# Mutating a nanobody against an ATP synthase subunit

The target is a bacterial ATP synthase F1 complex delta/epsilon subunit N-terminal domain-containing protein.

Target sequence: MKKFKFELVGIEKNYLEEEIEALICETDLGEISILANHHPLITVVKKGEIKIKKNGEIQKILLPFDSILEVKENKARILTMFPI

Starting nanobody, numbered sequentially along the chain: QVQLQESGGGLVQAGGSLRLSCAVSGITGSIDYMYWYRQAPGKQRELVAIIAVNGVPLYADSAKGRFTISRDNTKNTVYLQMDNLKPEDTAVYYCNALHDGKSYWGQGTQVTVSS

Co-folded model of the target and the binder:
């Protein structure tokens, strides 16, 4: 499975940086899945549970606030408004 | 060198409106993220709103429905339209630009809302 870099960042702190296989999250238009080499995208991710697939295993991460997802150049970044 | 210049603050009565502006110089191209923060006396600085390069905004709960963040990428300027102002909105409002992993701050503009 191809991998891409995932970052979970705040305004002044990086919370997580890993290579992953998939990011699953909820947007205003429904659930989306981000895989390697996904087309460029900036959108809102709703607060709640997101999932990352790493080495075949699903990890769940709680977003306490709506956040911004940015996808480009084989990287996905979730920028949170407030500290987690 | 990067400089942020805020303007548009002042004294306004409750229920009134203000429009803040922040012009960013010293950065080529469009800025990744632009923010408004505020700090009331004796309180911690809090995020008010953020806007991404494509115009996608997010608001803190205290700002939803009353404040509107916007940006003009040709001028590298971010705005905060503040409507239905309340005394609780009294604070110094700071502009911030996040670009290429670096964060830059303005000096702040005072907003005072009288009852």
């Amino acid at each position: 499975m191809k991998k891409f870099k995932f970052e979970l960042v705040g305004i002044e702190k990086n919370y997580l940086e890993e290579e992953i296989e998939a990011l699953i999250c909820e947007t205003d238009l429904g659930e989306i899945s981000i895989l390697a080499n996904h087309h460029p995208l900036i959108t809102v991710v709703k607060k709640g549970e997101i999932k990352i697939k790493k080495n075949g295993e699903i990890q769940k991460i709680l977003l306490p606030f709506d956040s911004i997802l940015e996808v480009k150049e084989n990287k996905a970044r979730i920028l949170t408004m407030f500290p987690i | 060198q990067v400089q942020l210049q805020e303007s548009g603050g002042g004294l306004v009565q409750a229920g009134g409106s203000l429009r803040l502006s922040c012009a960013v110089s010293g950065i080529t191209g469009s800025i990744d993220y632009m923010y408004w923060y505020r700090q009331a006396p004796g309180k911690q600085r809090e995020l008010v709103a953020i806007i991404a390069v494509n115009g996608v905004p997010l608001y803190a709960d205290s700002a939803k429905g009353r404040f509107t963040i916007s940006r003009d990428n040709t001028k590298n300027t971010v705005y905060l339209q503040m409507d239905n102002l309340k005394p609780e909105d009294t604070a110094v409002y700071y502009c911030n630009a996040l670009h290429d992993g670096k964060s830059y701050w303005g000096q702040g503009t005072q907003v005072t809302v009288s009852s």

All structures here are computed, and every effect on binding reflects a model's assessment of the predicted interface rather than a measurement.

## Y33I/L58N

Q: What happens when the nanobody takes on Y33I/L58N, in CDR1 and CDR2?

A: The variant comes out far behind in the prediction, so the starting design remains the current lead. Y33 lies against target I68 and L79 and hydrogen-bonds to E70, while L58 rests on target V44, D66, S67, I68 and M81. The model cannot place the variant reliably. Isoleucine cannot make that hydrogen bond, and asparagine is a polar partner for a largely hydrophobic patch, so either could be responsible.

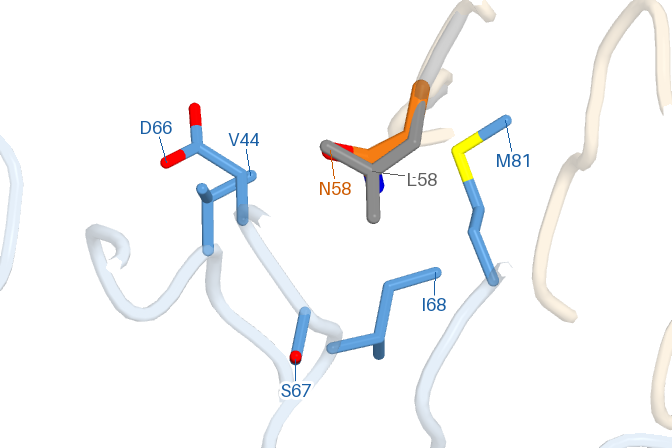
L58N laid onto the earlier design's pose near target V44, D66, S67, I68 and M81, with the old side chain gray, the new one orange and target residues blue. Dashes in these pictures mark polar contacts in a single prediction; the text counts only contacts that most of the models share.

## I50A/P57I/Y59W

Q: How does the CDR2 combination I50A/P57I/Y59W fare?

A: It is predicted to be neutral and is not kept. I50 sits against target I68 and M81, which the smaller alanine only grazes. Position 57 brushes target V44 either way, and position 59 loses its faint touch on M81. The pose shifts, bringing nanobody Y35 against target M81 and nanobody W105 against I11, which may offset the losses.

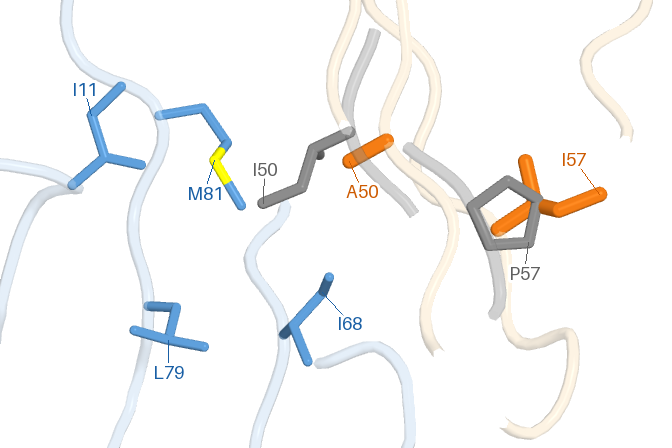
I50A and P57I, with target I11, I68, L79 and M81.

## N54R

Q: What does N54R, in CDR2, do on its own?

A: The modelled interaction gets much weaker. N54 nestles against target I42 and hydrogen-bonds to its backbone, whereas the arginine variant has no dependable placement. A long, charged side chain probably fits poorly where a short, neutral amide meets the strand.

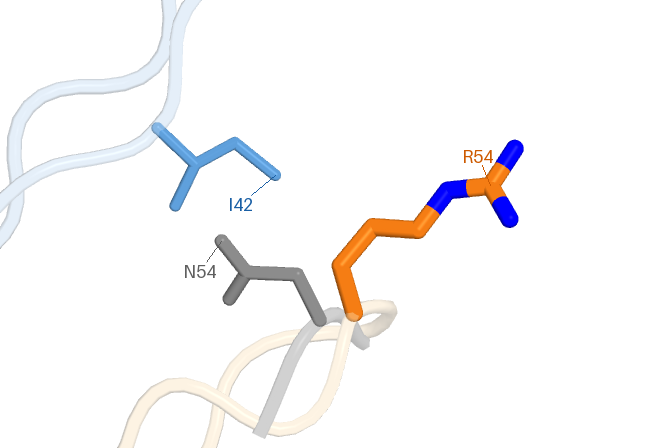
N54R beside target I42.

## N54Q/L58K

Q: Where does N54Q/L58K, both in CDR2, leave the design?

A: It is far less likely to bind, by the model, and its position on the target is uncertain. Glutamine keeps the amide of N54, but its extra carbon may misalign the bond to target I42. Lysine brings a charge to the patch around target V44, I68 and M81, despite the acidic D66 nearby. The two effects cannot be separated.

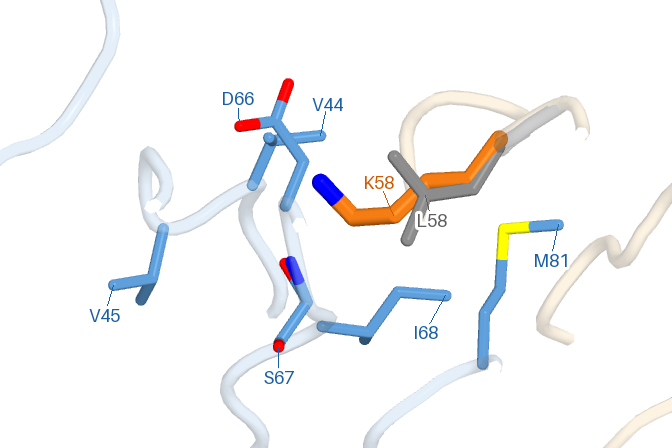
L58K laid onto the earlier design's pose, with target V44, D66, S67, I68 and M81.

## Y33F/N54T/H99D

Q: What comes of Y33F/N54T/H99D, one mutation in each CDR?

A: The set is predicted to be strongly deleterious, and no trustworthy complex emerges. Phenylalanine lacks the hydroxyl that Y33 offers target E70, and threonine replaces the amide that meets the backbone of target I42. H99 has no stable target contact to lose, which makes the other two the more obvious suspects.

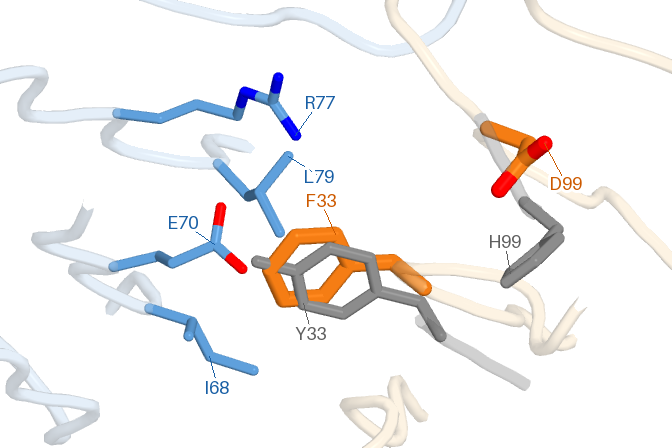
Y33F and H99D, with target I68, E70, R77 and L79.

## V56T/L58K/Y59I

Q: How does CDR2 respond to V56T/L58K/Y59I?

A: These mutations are expected to reduce affinity sharply, and the binding mode is unresolved. In the current lead, V56 only skims target I42, V44 and I68, and Y59 skims M81. L58 makes the substantial contacts, so lysine there is a plausible cause, although it again has company.

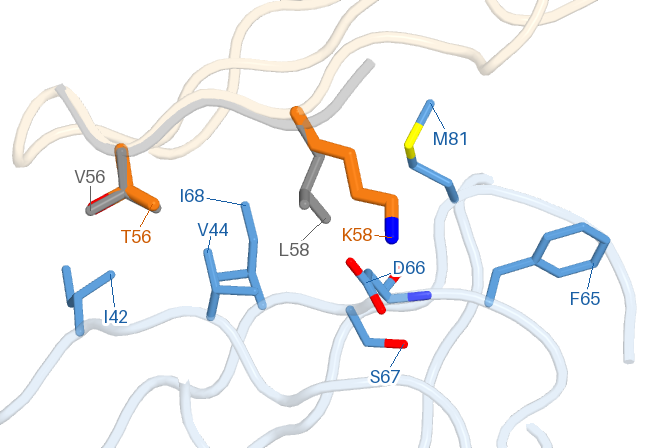
L58K and V56T laid onto the earlier design's pose, with target I42, V44, D66, I68 and M81.

## V53L/Y59W

Q: What is the effect of enlarging two CDR2 residues with V53L/Y59W?

A: The variant comes out behind in the prediction, with no reliable placement. V53 only brushes target I42, as Y59 does M81, so the old contacts explain little. Y59W also appears in the earlier neutral variant, which casts some suspicion on V53L, but the accompanying mutations differ.

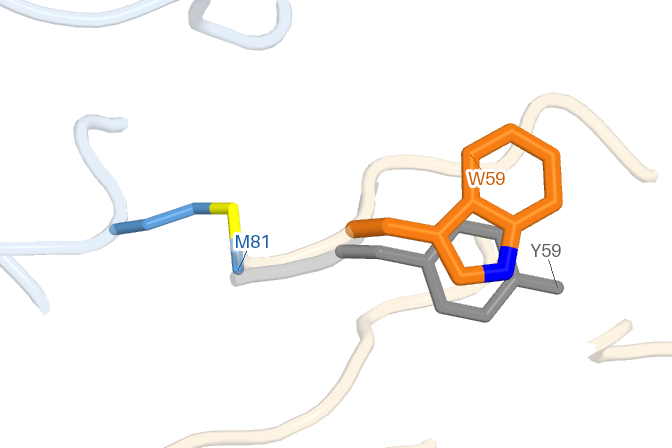
Y59W beside target M81.

## Y35W/V56F

Q: And what of the larger aromatics in Y35W/V56F, in CDR1 and CDR2?

A: The modelled interaction gets weaker, and the model settles on no clear arrangement. Y35 leans on target I11, while V56 lies just within reach of target I42, V44 and I68. Bigger rings can fill gaps, but here one or both may crowd the interface.

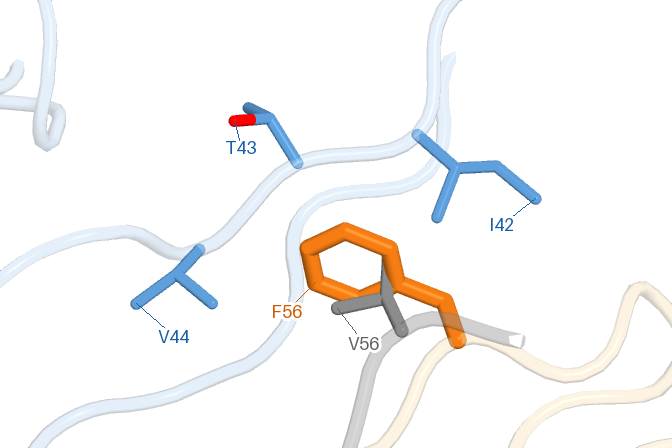
V56F with target I42, T43 and V44.

## Y33F/N54T

Q: What does Y33F/N54T do when H99 is left alone?

A: The pair falls far behind in the prediction, again without a credible complex, so H99D is not needed for a large loss. Both mutations alter hydrogen-bonding groups, those meeting target E70 and the I42 backbone. Which matters more remains open.

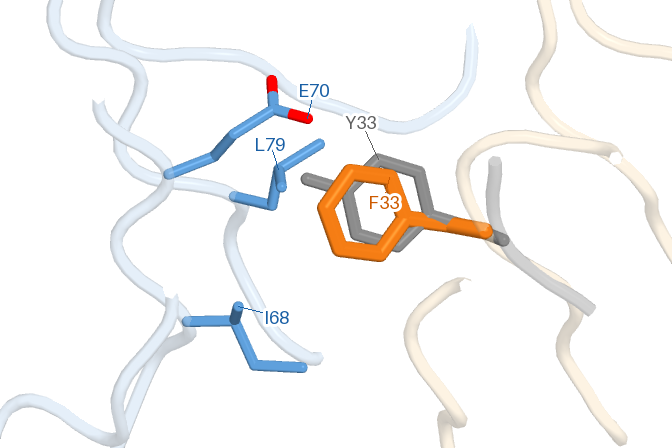
Y33F with target I68, E70 and L79.

## L58V

Q: How does the shorter side chain of L58V fare in CDR2?

A: It is predicted to be neutral, and the current lead stays. Valine reaches the same target residues as leucine: V44, D66, S67, I68 and M81. Nanobody A52 now meets target I68, and framework K64 forms a salt bridge with target D66, without net benefit. Alongside the asparagine and lysine variants, this suggests that hydrophobic character matters more here than exact length.

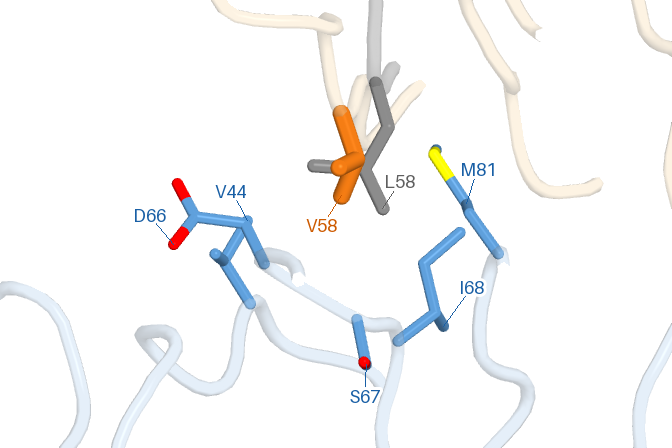
L58V with target V44, D66, S67, I68 and M81.

## Y33T/Y35F/Y59H

Q: What follows from replacing three tyrosines in CDR1 and CDR2 with Y33T/Y35F/Y59H?

A: Binding becomes far less likely, by the model, and the pose is undetermined. Threonine is probably too short to cover target I68 and L79 and reach E70 as Y33 does. Y35F keeps the ring that meets target I11 but drops its hydroxyl, and Y59H alters a marginal contact with M81. No single mutation can be blamed.

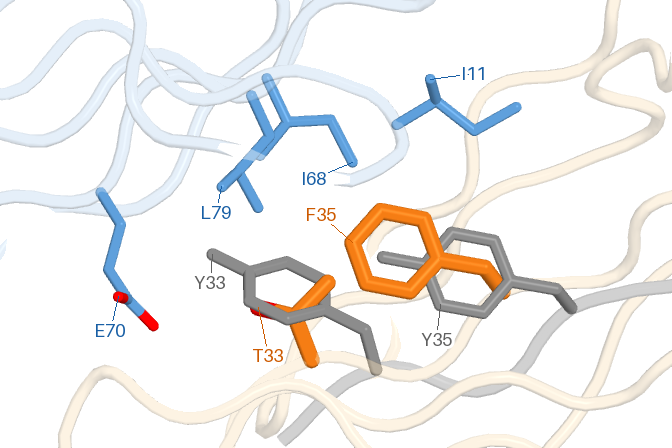
Y33T and Y35F, with target I11, I68, E70 and L79.

## P57S/L58V

Q: What happens with the neighboring CDR2 mutations P57S/L58V?

A: The variant comes out ahead in the prediction and becomes the current lead. V58 keeps leucine's partners, and S57, like proline, only grazes target V44. Target I68 gains contact with nanobody A52 and loses it with Y33. Since L58V alone is neutral, P57S appears to make the difference, at least alongside valine. Its contacts do not show why; removing proline may let the backbone settle differently.

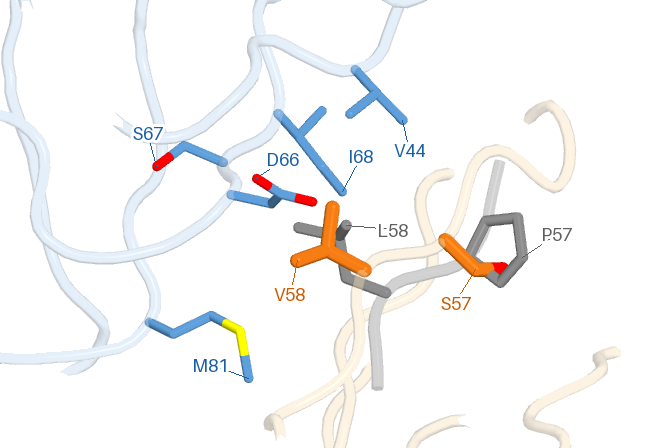
L58V and P57S, with target V44, D66, S67, I68 and M81.

## M34F/I50L/G101Y

Q: What does M34F/I50L/G101Y, spanning all three CDRs, do to the current lead?

A: It is expected to enhance affinity, and all three mutations carry forward. G101 has no lasting target contact, but Y101 lies against target E7 and R77 and hydrogen-bonds to both and to K75. Tyrosine suits such charged patches, offering a ring for their carbon chains and a hydroxyl for their polar tips.

Position 50 keeps target I68 and trades M81 for L79, while position 34 makes no steady contact either way. Framework Y37 and R45 also reach target I84, and nanobody V56 closes on I68. Y101 is the most visible addition, but its contribution is not isolated.

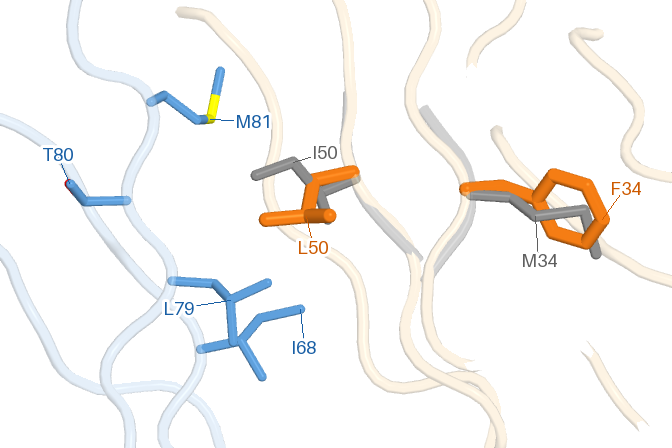
I50L and M34F, with target I68, L79, T80 and M81.

## I31V

Q: Does trimming a CDR1 residue with I31V matter?

A: The modelled interaction is about unchanged, and the mutation is not kept. Neither isoleucine nor valine holds a contact with the target, so the missing carbon probably has little to disturb.

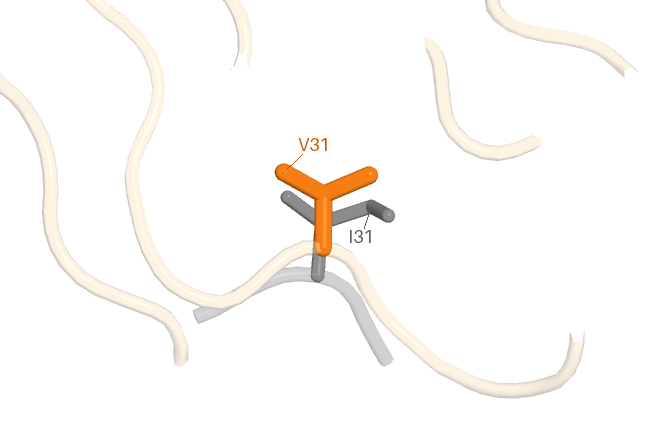
I31V, with no target residue close enough to be drawn.

## Y33H/Y35F

Q: How do the alternative rings of Y33H/Y35F perform in CDR1?

A: They are predicted to be deleterious, and the current lead stands. H33 retains both the hydrogen bond to target E70 and the contact with L79. F35 still meets target I11 and adds L79, which nanobody L98 now touches too. These contacts do not explain the decline, a reminder that keeping the same partners need not preserve the quality of the fit.

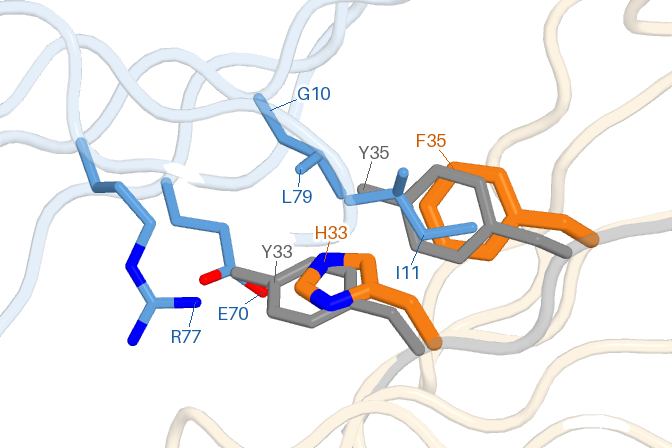
Y33H and Y35F, with target G10, I11, E70, R77 and L79.

## G29S

Q: What is the effect of G29S, in CDR1?

A: The modelled interaction gets much stronger, making this the current lead. Neither glycine nor serine engages the target steadily. Elsewhere, nanobody Y35 gains hydrogen bonds to the backbone of target I11 and T80, and framework L47 meets I11, while framework W105 loses its hydrogen bond to target E12. The effect seems indirect: serine is less flexible than glycine and may steady CDR1 in a shape that seats Y35 better.

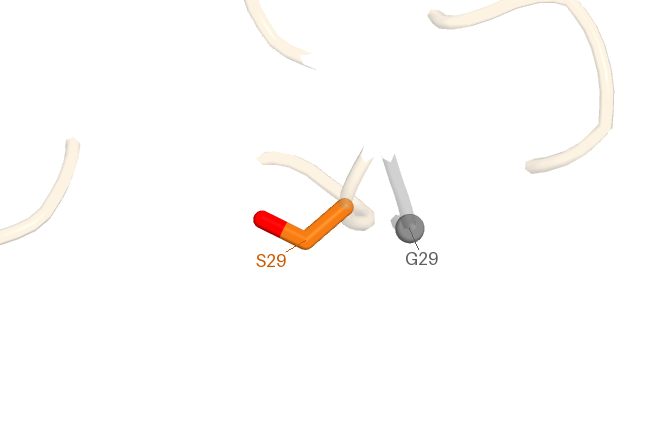
G29S, with no target residue near enough to be drawn.

## N54D

Q: What happens when N54D swaps an amide for a carboxylate in CDR2?

A: It is expected to reduce affinity greatly and is not kept. D54 rests against target I42 just as N54 does in the current lead. However, nanobody Y35 loses its bonds to the backbone of target I11 and T80, and L47 loses I11. A charge beside hydrophobic I42 may be costly enough to unsettle the wider interface.

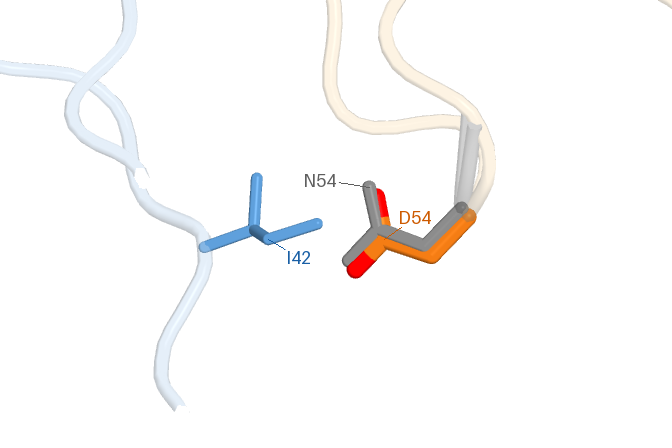
N54D beside target I42.

## The resulting design

The best design carries G29S/M34F/I50L/P57S/L58V/G101Y. It comes out far ahead of the start in the prediction, with a confidently modelled interface.

Final sequence: QVQLQESGGGLVQAGGSLRLSCAVSGITSSIDYFYWYRQAPGKQRELVALIAVNGVSVYADSAKGRFTISRDNTKNTVYLQMDNLKPEDTAVYYCNALHDYKSYWGQGTQVTVSS

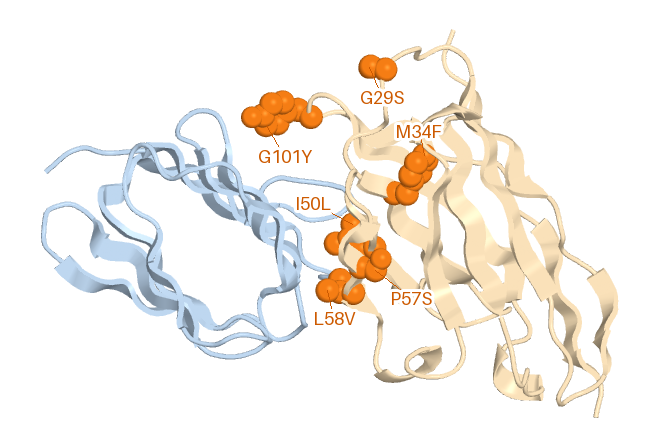
The whole final complex, with the target pale blue, the nanobody pale orange and side chains that differ from the start as orange spheres.

## What this target wants from a binder

The predictions favor compact hydrophobic side chains over target I42, V44, I68, L79 and M81, supplied by nanobody L50, A52, V56 and V58. Position 58 accepts leucine or valine. Framework Y37, R45, L47 and W105 extend the interface across target I11 and I84, and K64 pairs with target D66.

At the polar sites, the predictions favor tyrosines: nanobody Y33 for target E70, Y35 for the backbone of I11 and T80, and Y101 for E7 and R77. They also favor asparagine at nanobody position 54, beside target I42, and serine at 29 and 57, where the benefit probably comes through backbone shape.

The clearest thing to avoid is a charge at position 54, where both arginine and aspartate are predicted to be strongly deleterious on their own. Replacing Y33 or Y35, putting asparagine or lysine at 58, and adding bulk at 53 or 56 also look unfavorable in the model, though that evidence comes only from combined mutations.